The target is a bacterial zinc finger DksA/TraR C4-type domain-containing protein.

Target sequence: MQYPKNLLQPIWEYLKKLETDLLTRKKQIAKEDPFADTARLNDNADDGTEAAEQFGHDQAEAMKGETEGVLSRVRGAMKRIDEGVYGKCMACGSMIDTDRLGIDPTAELCLSCAKKNNK

Starting nanobody, numbered sequentially along the chain: EVQLVESGGGLVQPGGSLTLSCAASGSTLLISYMAWYRQAPGKKRELVAGITSYGFTNYMDSVKGRFTISRDNAKNSVYLQMNSLRAEDTAVYYCTAIKLTGRSDEYDEYWGQGTLVTVSS

The two are predicted to dock like this:
Amino acid sequence: MQYPKNLLQPIWEYLKKLETDLLTRKKQIAKEDPFADTARLNDNADDGTEAAEQFGHDQAEAMKGETEGVLSRVRGAMKRIDEGVYGKCMACGSMIDTDRLGIDPTAELCLSCAKKNNK
Amino acid sequence: EVQLVESGGGLVQPGGSLTLSCAASGSTLLISYMAWYRQAPGKKRELVAGITSYGFTNYMDSVKGRFTISRDNAKNSVYLQMNSLRAEDTAVYYCTAIKLTGRSDEYDEYWGQGTLVTVSS
């Protein structure tokens, strides 16, 4: 059983906007990475500056990974809406509670199955 | 990181009204849900009202029809309009936010410092 269209449409629109915003964020992270503009940063040969550049790069890589993880979940949720299976637990087939989907519209598992996967 | 700043608490007479505000700042893109909790002295903290980024709301039964939660996504702010206040509504009110992470079924949860609402003659 699939959720009604009046519930799914606002969720789809939110996920689509979030996908766009996440792609923009990924570009911004890449632009702000100290390694992206090495000509400006390489004007300074100080060893302390190189350590700061490496720290900034490691931070950018971590933020990129998080952003890509959420982007993948968002795209998966939109695909499930298109396929007519959104809100169905991918492990047991039961409907995922609407409160859980309200908090996380990308949720794939009901609470029971999510607990089994964690332990 | 996300910072939440509440405002609007105060002293009000029974039957009166207050509007609580909460502004989120910092890394706010992935905030999916914002809510107000309250805690009276000697009682458990309880969910009062919540709102998703796509506009769906939920309320505890005792505040339905009296309280309205709303959200301004452009300002990353949430508001709680409290009407017909009763002595039982006296509590510290906390703004909360749930932020999605890159890991499935895990969330970051953020809390404000709280704002006191006192309903008394």

Every structure here was predicted, and every binding outcome was inferred from those models rather than measured.

Trial 1 made the mutation Y107->K in the binder's CDR3, where the tyrosine had no consistent contact with the target. The predicted effect was strongly negative, and the starting sequence remained the working design. The variant could not be placed reliably on the target. A new positive charge may have been unwelcome near target R100, but the contacts did not explain the result.

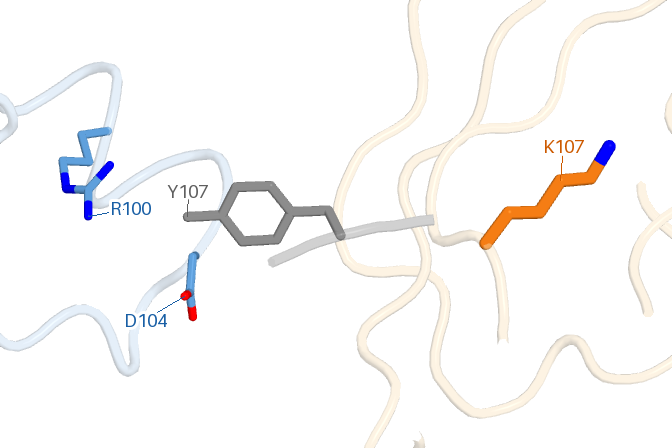
Y107->K overlaid on the earlier pose near target R100 and D104, with the old side chain in gray, the new one in orange and target residues in blue. Only one of the repeated predictions is pictured each time, with dashes for its possible hydrogen bonds; the text follows the consensus of the predictions, so the two can differ.

Trial 2 tested L100->P, replacing a CDR3 leucine that rested against target D104. This was predicted to weaken binding greatly and was dropped. No dependable binding geometry emerged. Proline removes a backbone NH and restricts backbone rotation, so it may have distorted the loop as well as taking away the leucine's contact.

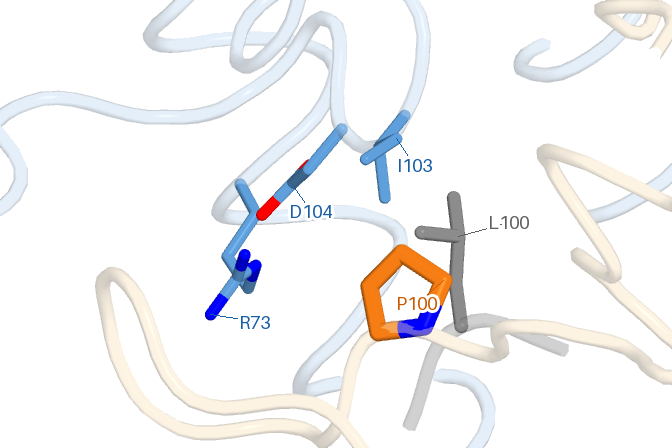
L100->P with target R73, I103 and D104.

In trial 3, Y54->R changed a CDR2 tyrosine that lay against target I11, Y14 and P105 and hydrogen-bonded to the backbone of target L101. The variant was far inferior by the score and was set aside. Its position on the target was uncertain, probably because a flexible, charged side chain was a poor substitute for a ring on this largely nonpolar patch.

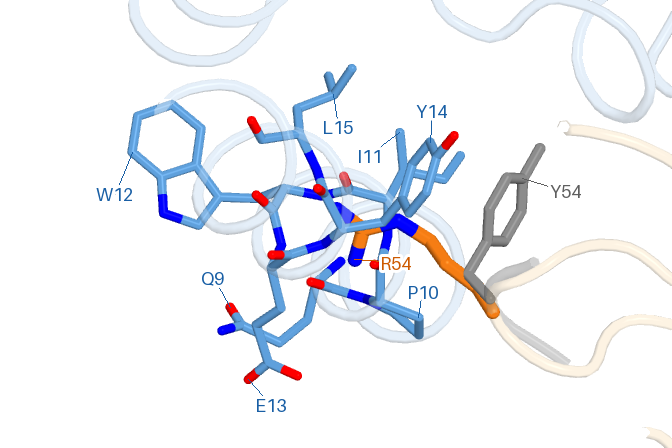
Y54->R overlaid on the earlier pose beside target residues Q9 through L15.

Trial 4 introduced S104->P in CDR3, where the serine only grazed target R73. The mutation was predicted to boost binding and entered the working design. The proline made just glancing contact with target R73 and E108, but binder Y107 now leaned on target I103. With so little direct contact, the likely benefit was that proline held the loop in a shape suited to the target.

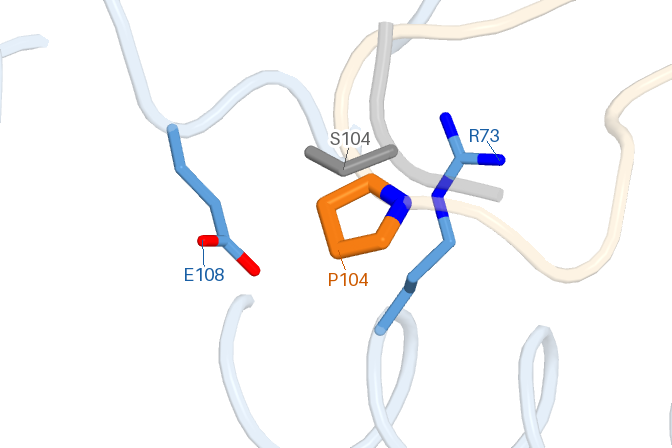
S104->P with target R73 and E108.

Trial 5 was K99->R, at a CDR3 lysine with no regular partner on the target. Predicted binding was essentially unchanged, so the lysine stayed. The arginine formed a salt bridge with target E66, but it also approached the positive charge of target R25, and binder L30 lost its contact with target L22. These gains and losses may have cancelled.

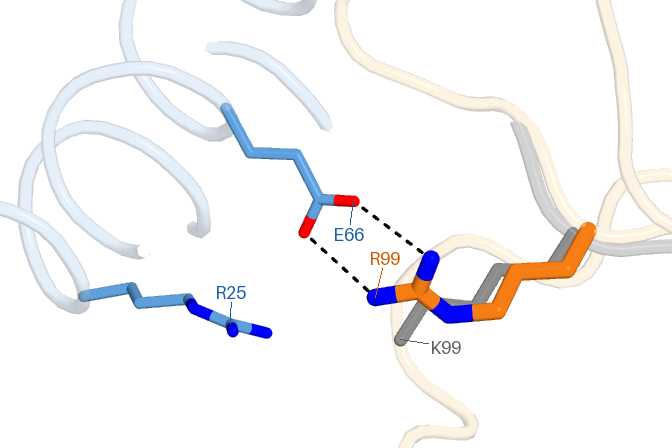
K99->R with target R25 and E66.

Trial 6 applied Y107->V to the CDR3 tyrosine that now touched target I103. The predicted effect was positive, and V107 joined P104 in the working design. The valine sat against target D104 instead. A compact, uncharged side chain may have fitted this edge of the interface more comfortably than either a large ring or a lysine.

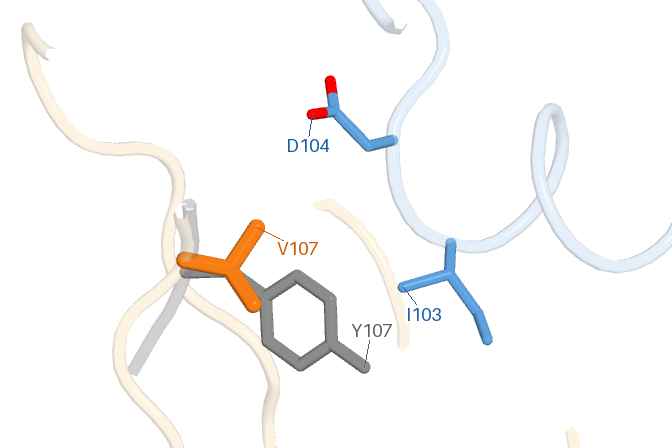
Y107->V with target I103 and D104.

In trial 7, the mutation was D105->W. This CDR3 aspartate formed a salt bridge with target R100, and it both touched target E108 and L109 and hydrogen-bonded to their backbone, although it lay near the negative charges of target D104 and E108. Tryptophan was predicted to diminish binding sharply and was not kept. The modelled complex had no well-defined arrangement. A bulky, neutral ring presumably could not replace a small carboxylate that paired with arginine and accepted hydrogen bonds.

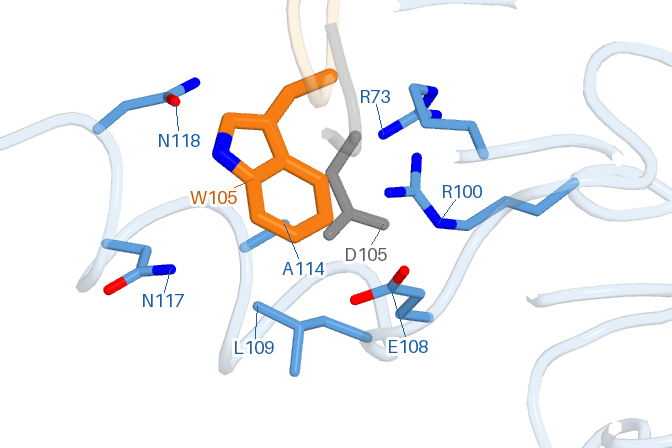
D105->W among target residues including R73, R100, E108 and L109.

Trial 8 tested G102->S at a CDR3 glycine that brushed target E66, G69, V70 and R73. The variant was about level by the score, and the working design retained glycine. Serine made firmer contact with target E66 and G69. There was apparently room for a small side chain, but filling it brought no clear advantage.

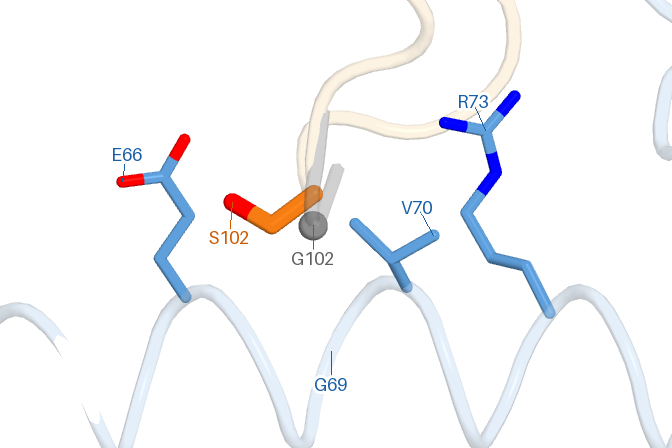
G102->S with target E66, G69, V70 and R73.

Trial 9 made L29->I in CDR1, where the leucine lay along a target helix at L18, D21 and R25. The predicted effect was large and negative, so leucine stayed. No trustworthy placement was obtained for the variant. Isoleucine has the same composition as leucine but branches closer to the backbone, which suggests that shape mattered here as well as hydrophobicity, either against the helix or within the loop.

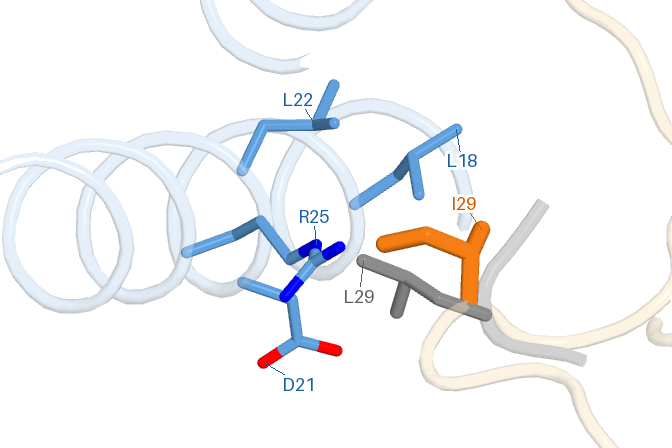
L29->I overlaid on the earlier pose with target L18, D21, L22 and R25.

Trial 10 was Y54->L. In the working design, this CDR2 ring touched target P10, I11 and Y14, and the residue still hydrogen-bonded to the backbone of target L101. Leucine was predicted to weaken binding and was passed over. It kept only the contact with target Y14. Although nonpolar, it probably lacked the reach and flat face needed to span the patch.

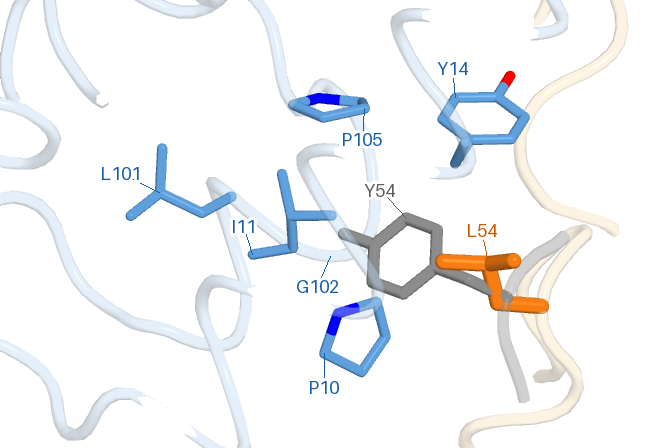
Y54->L with target P10, I11, Y14, L101, G102 and P105.

In trial 11, Y33->L replaced a CDR1 tyrosine that pressed against target I103. The result was inferior by the score, leaving the working design as it was. Leucine still reached target I103, but binder I98 no longer did. The tyrosine may therefore have helped organize a small hydrophobic cluster, supporting its neighbour's contact as well as making its own.

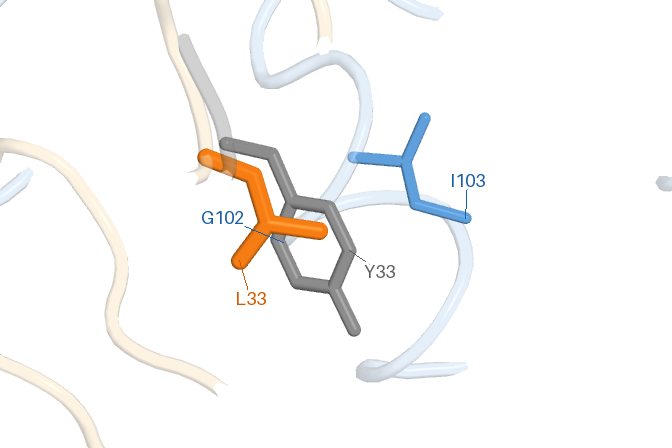
Y33->L with target G102 and I103.

Trial 12 introduced D105->R, reversing the charge of the CDR3 aspartate that engaged target R100 and the backbone of target E108 and L109. Binding was predicted to weaken greatly, and the aspartate was retained. The binder shifted on the target, with the arginine touching only target L109. Nearby target D104 and E108 could have made a positive charge look attractive, but the specific salt bridge and hydrogen bonds seemed to matter more than the surrounding acidity.

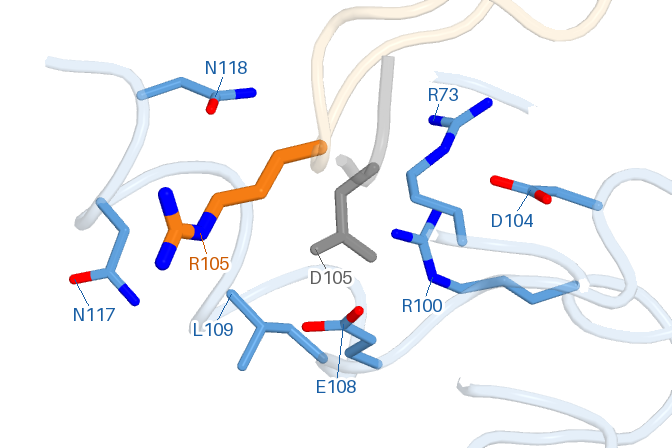
D105->R among target residues including R100, D104, E108 and L109.

Trial 13 tested T101->Y at a CDR3 threonine whose backbone hydrogen-bonded to target R73. By the score, this variant was far inferior, and it went no further. The prediction did not settle on a credible complex. Even when a contact runs through the backbone, the side chain can influence where that backbone lies, and a large ring may have disturbed the turn.

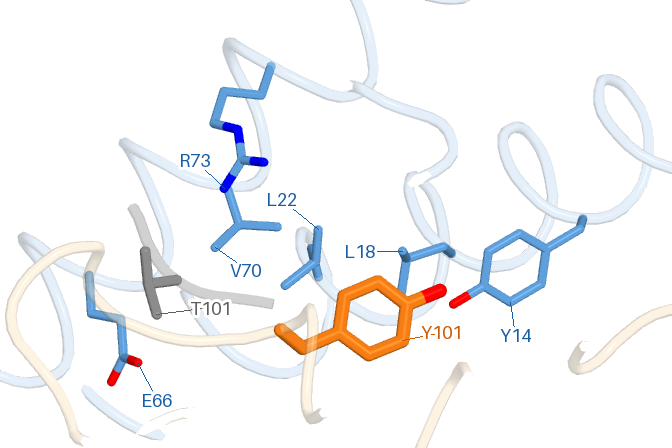
T101->Y overlaid on the earlier pose with target Y14, L18, L22, E66, V70 and R73.

In trial 14, P104->D replaced the CDR3 proline that lightly touched target R73 and E108. The predicted effect was strongly negative, so proline remained. Aspartate only skimmed target R73 and N118, and the backbone of binder R103 lost its hydrogen bond to target R73. That loss next door fitted the idea that position 104 acted mainly through loop shape.

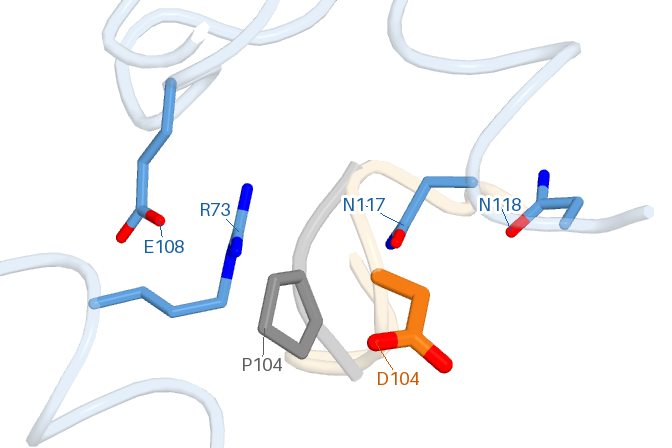
P104->D with target R73, E108, N117 and N118.

Trial 15 made S32->F in CDR1, where the serine hydrogen-bonded to the backbone of target I103. It was predicted to diminish binding severely and was discarded. The variant's docking was too uncertain to assign contacts. Phenylalanine has no hydroxyl and is much larger, so it probably lost the bond and crowded a closely fitted spot.

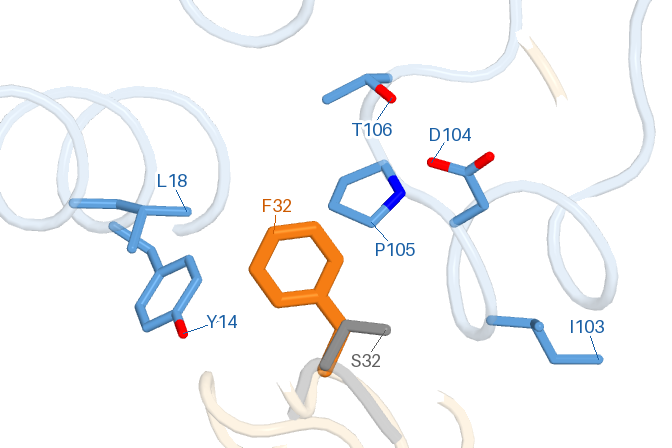
S32->F with target Y14, L18 and I103 through T106.

Trial 16 was T101->E, at the CDR3 residue whose backbone bonded to target R73. This was predicted to weaken binding substantially, and threonine stayed in the working design. Glutamate found no lasting partner, the binder moved, and binder Y54 lost contact with target P10. Taken with the tyrosine variant, this suggested that the loop needed a compact residue here to present its backbone to the arginine.

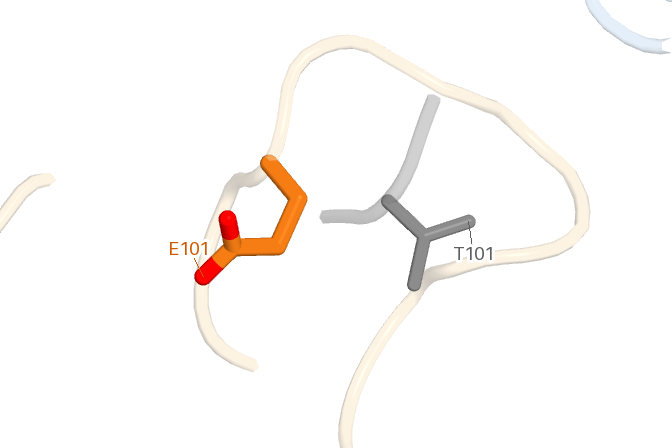
T101->E with the old binder overlaid on the new pose and no target residue near enough to draw.

Trial 17 applied K99->R to the working design, which now carried V107 and in which this CDR3 lysine still lacked a consistent target contact. The mutation was predicted to strengthen binding and was carried forward. As in trial 5, the arginine paired with target E66 while lying near target R25. This time no contact was lost elsewhere, and binder D105 gained one with target A107. The valine may have let the loop accommodate the salt bridge more easily, so the mutation's value appeared to depend on its background.

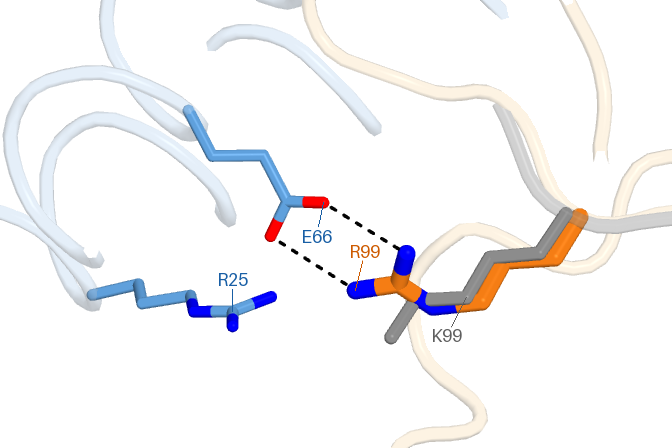
K99->R in the V107 background, with target R25 and E66.

Trial 18 tested Y54->F, removing the hydroxyl from the CDR2 tyrosine that touched target I11, Y14 and P105 and bonded to the backbone of target L101. The predicted effect was roughly neutral, and tyrosine was kept. Phenylalanine lost the hydrogen bond but nestled against target P10, I11, Y14, G102 and P105. Alongside the arginine and leucine variants, this pointed to the aromatic ring as the main requirement, with the extra packing perhaps offsetting the missing bond.

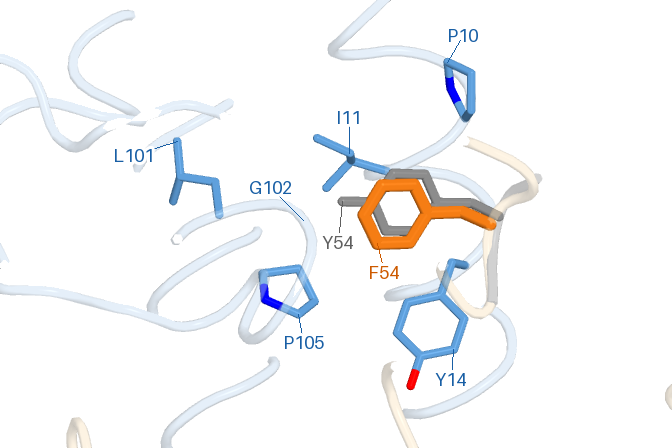
Y54->F with target P10, I11, Y14, L101, G102 and P105.

The best design overall carried K99->R, S104->P and Y107->V, all in CDR3. It was far superior to the starting nanobody by the score, and its interface was predicted with confidence.

Final sequence: EVQLVESGGGLVQPGGSLTLSCAASGSTLLISYMAWYRQAPGKKRELVAGITSYGFTNYMDSVKGRFTISRDNAKNSVYLQMNSLRAEDTAVYYCTAIRLTGRPDEVDEYWGQGTLVTVSS

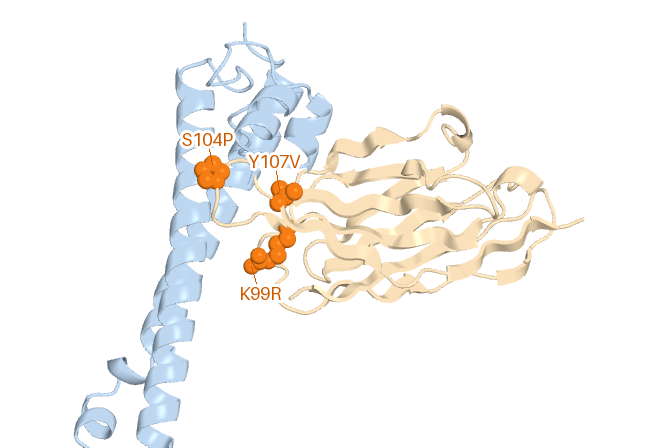
The whole final complex, with the target in pale blue, the binder in pale orange and the side chains that differ from the start as orange spheres.

For this target, the predictions favored a binder that combined shape-matched nonpolar contacts from CDR1 and CDR2 with a precise polar network from CDR3. They preferred an aromatic ring, tyrosine or phenylalanine, at binder position 54 against target I11, Y14 and P105, and leucine at 29 against the helix bearing target L18 and D21. Around target I103, they favored a small hydrogen-bonding serine at binder position 32 and tyrosine at 33.

In CDR3, the models favored aspartate at 105 for target R100 and the backbone of target E108 and L109, along with threonine at 101 and proline at 104 in the stretch whose backbone engaged target R73. Binder L100 and V107 lay against target D104, and arginine at 99 reached target E66, with a predicted benefit once V107 was present. Position 102 accepted glycine or serine. The predictions argued against bulky replacements at 32, 101 and 105, positive charge at 54, 105 and 107, acidic residues at 101 and 104, proline at 100, isoleucine at 29, and leucine in place of the rings at 33 and 54.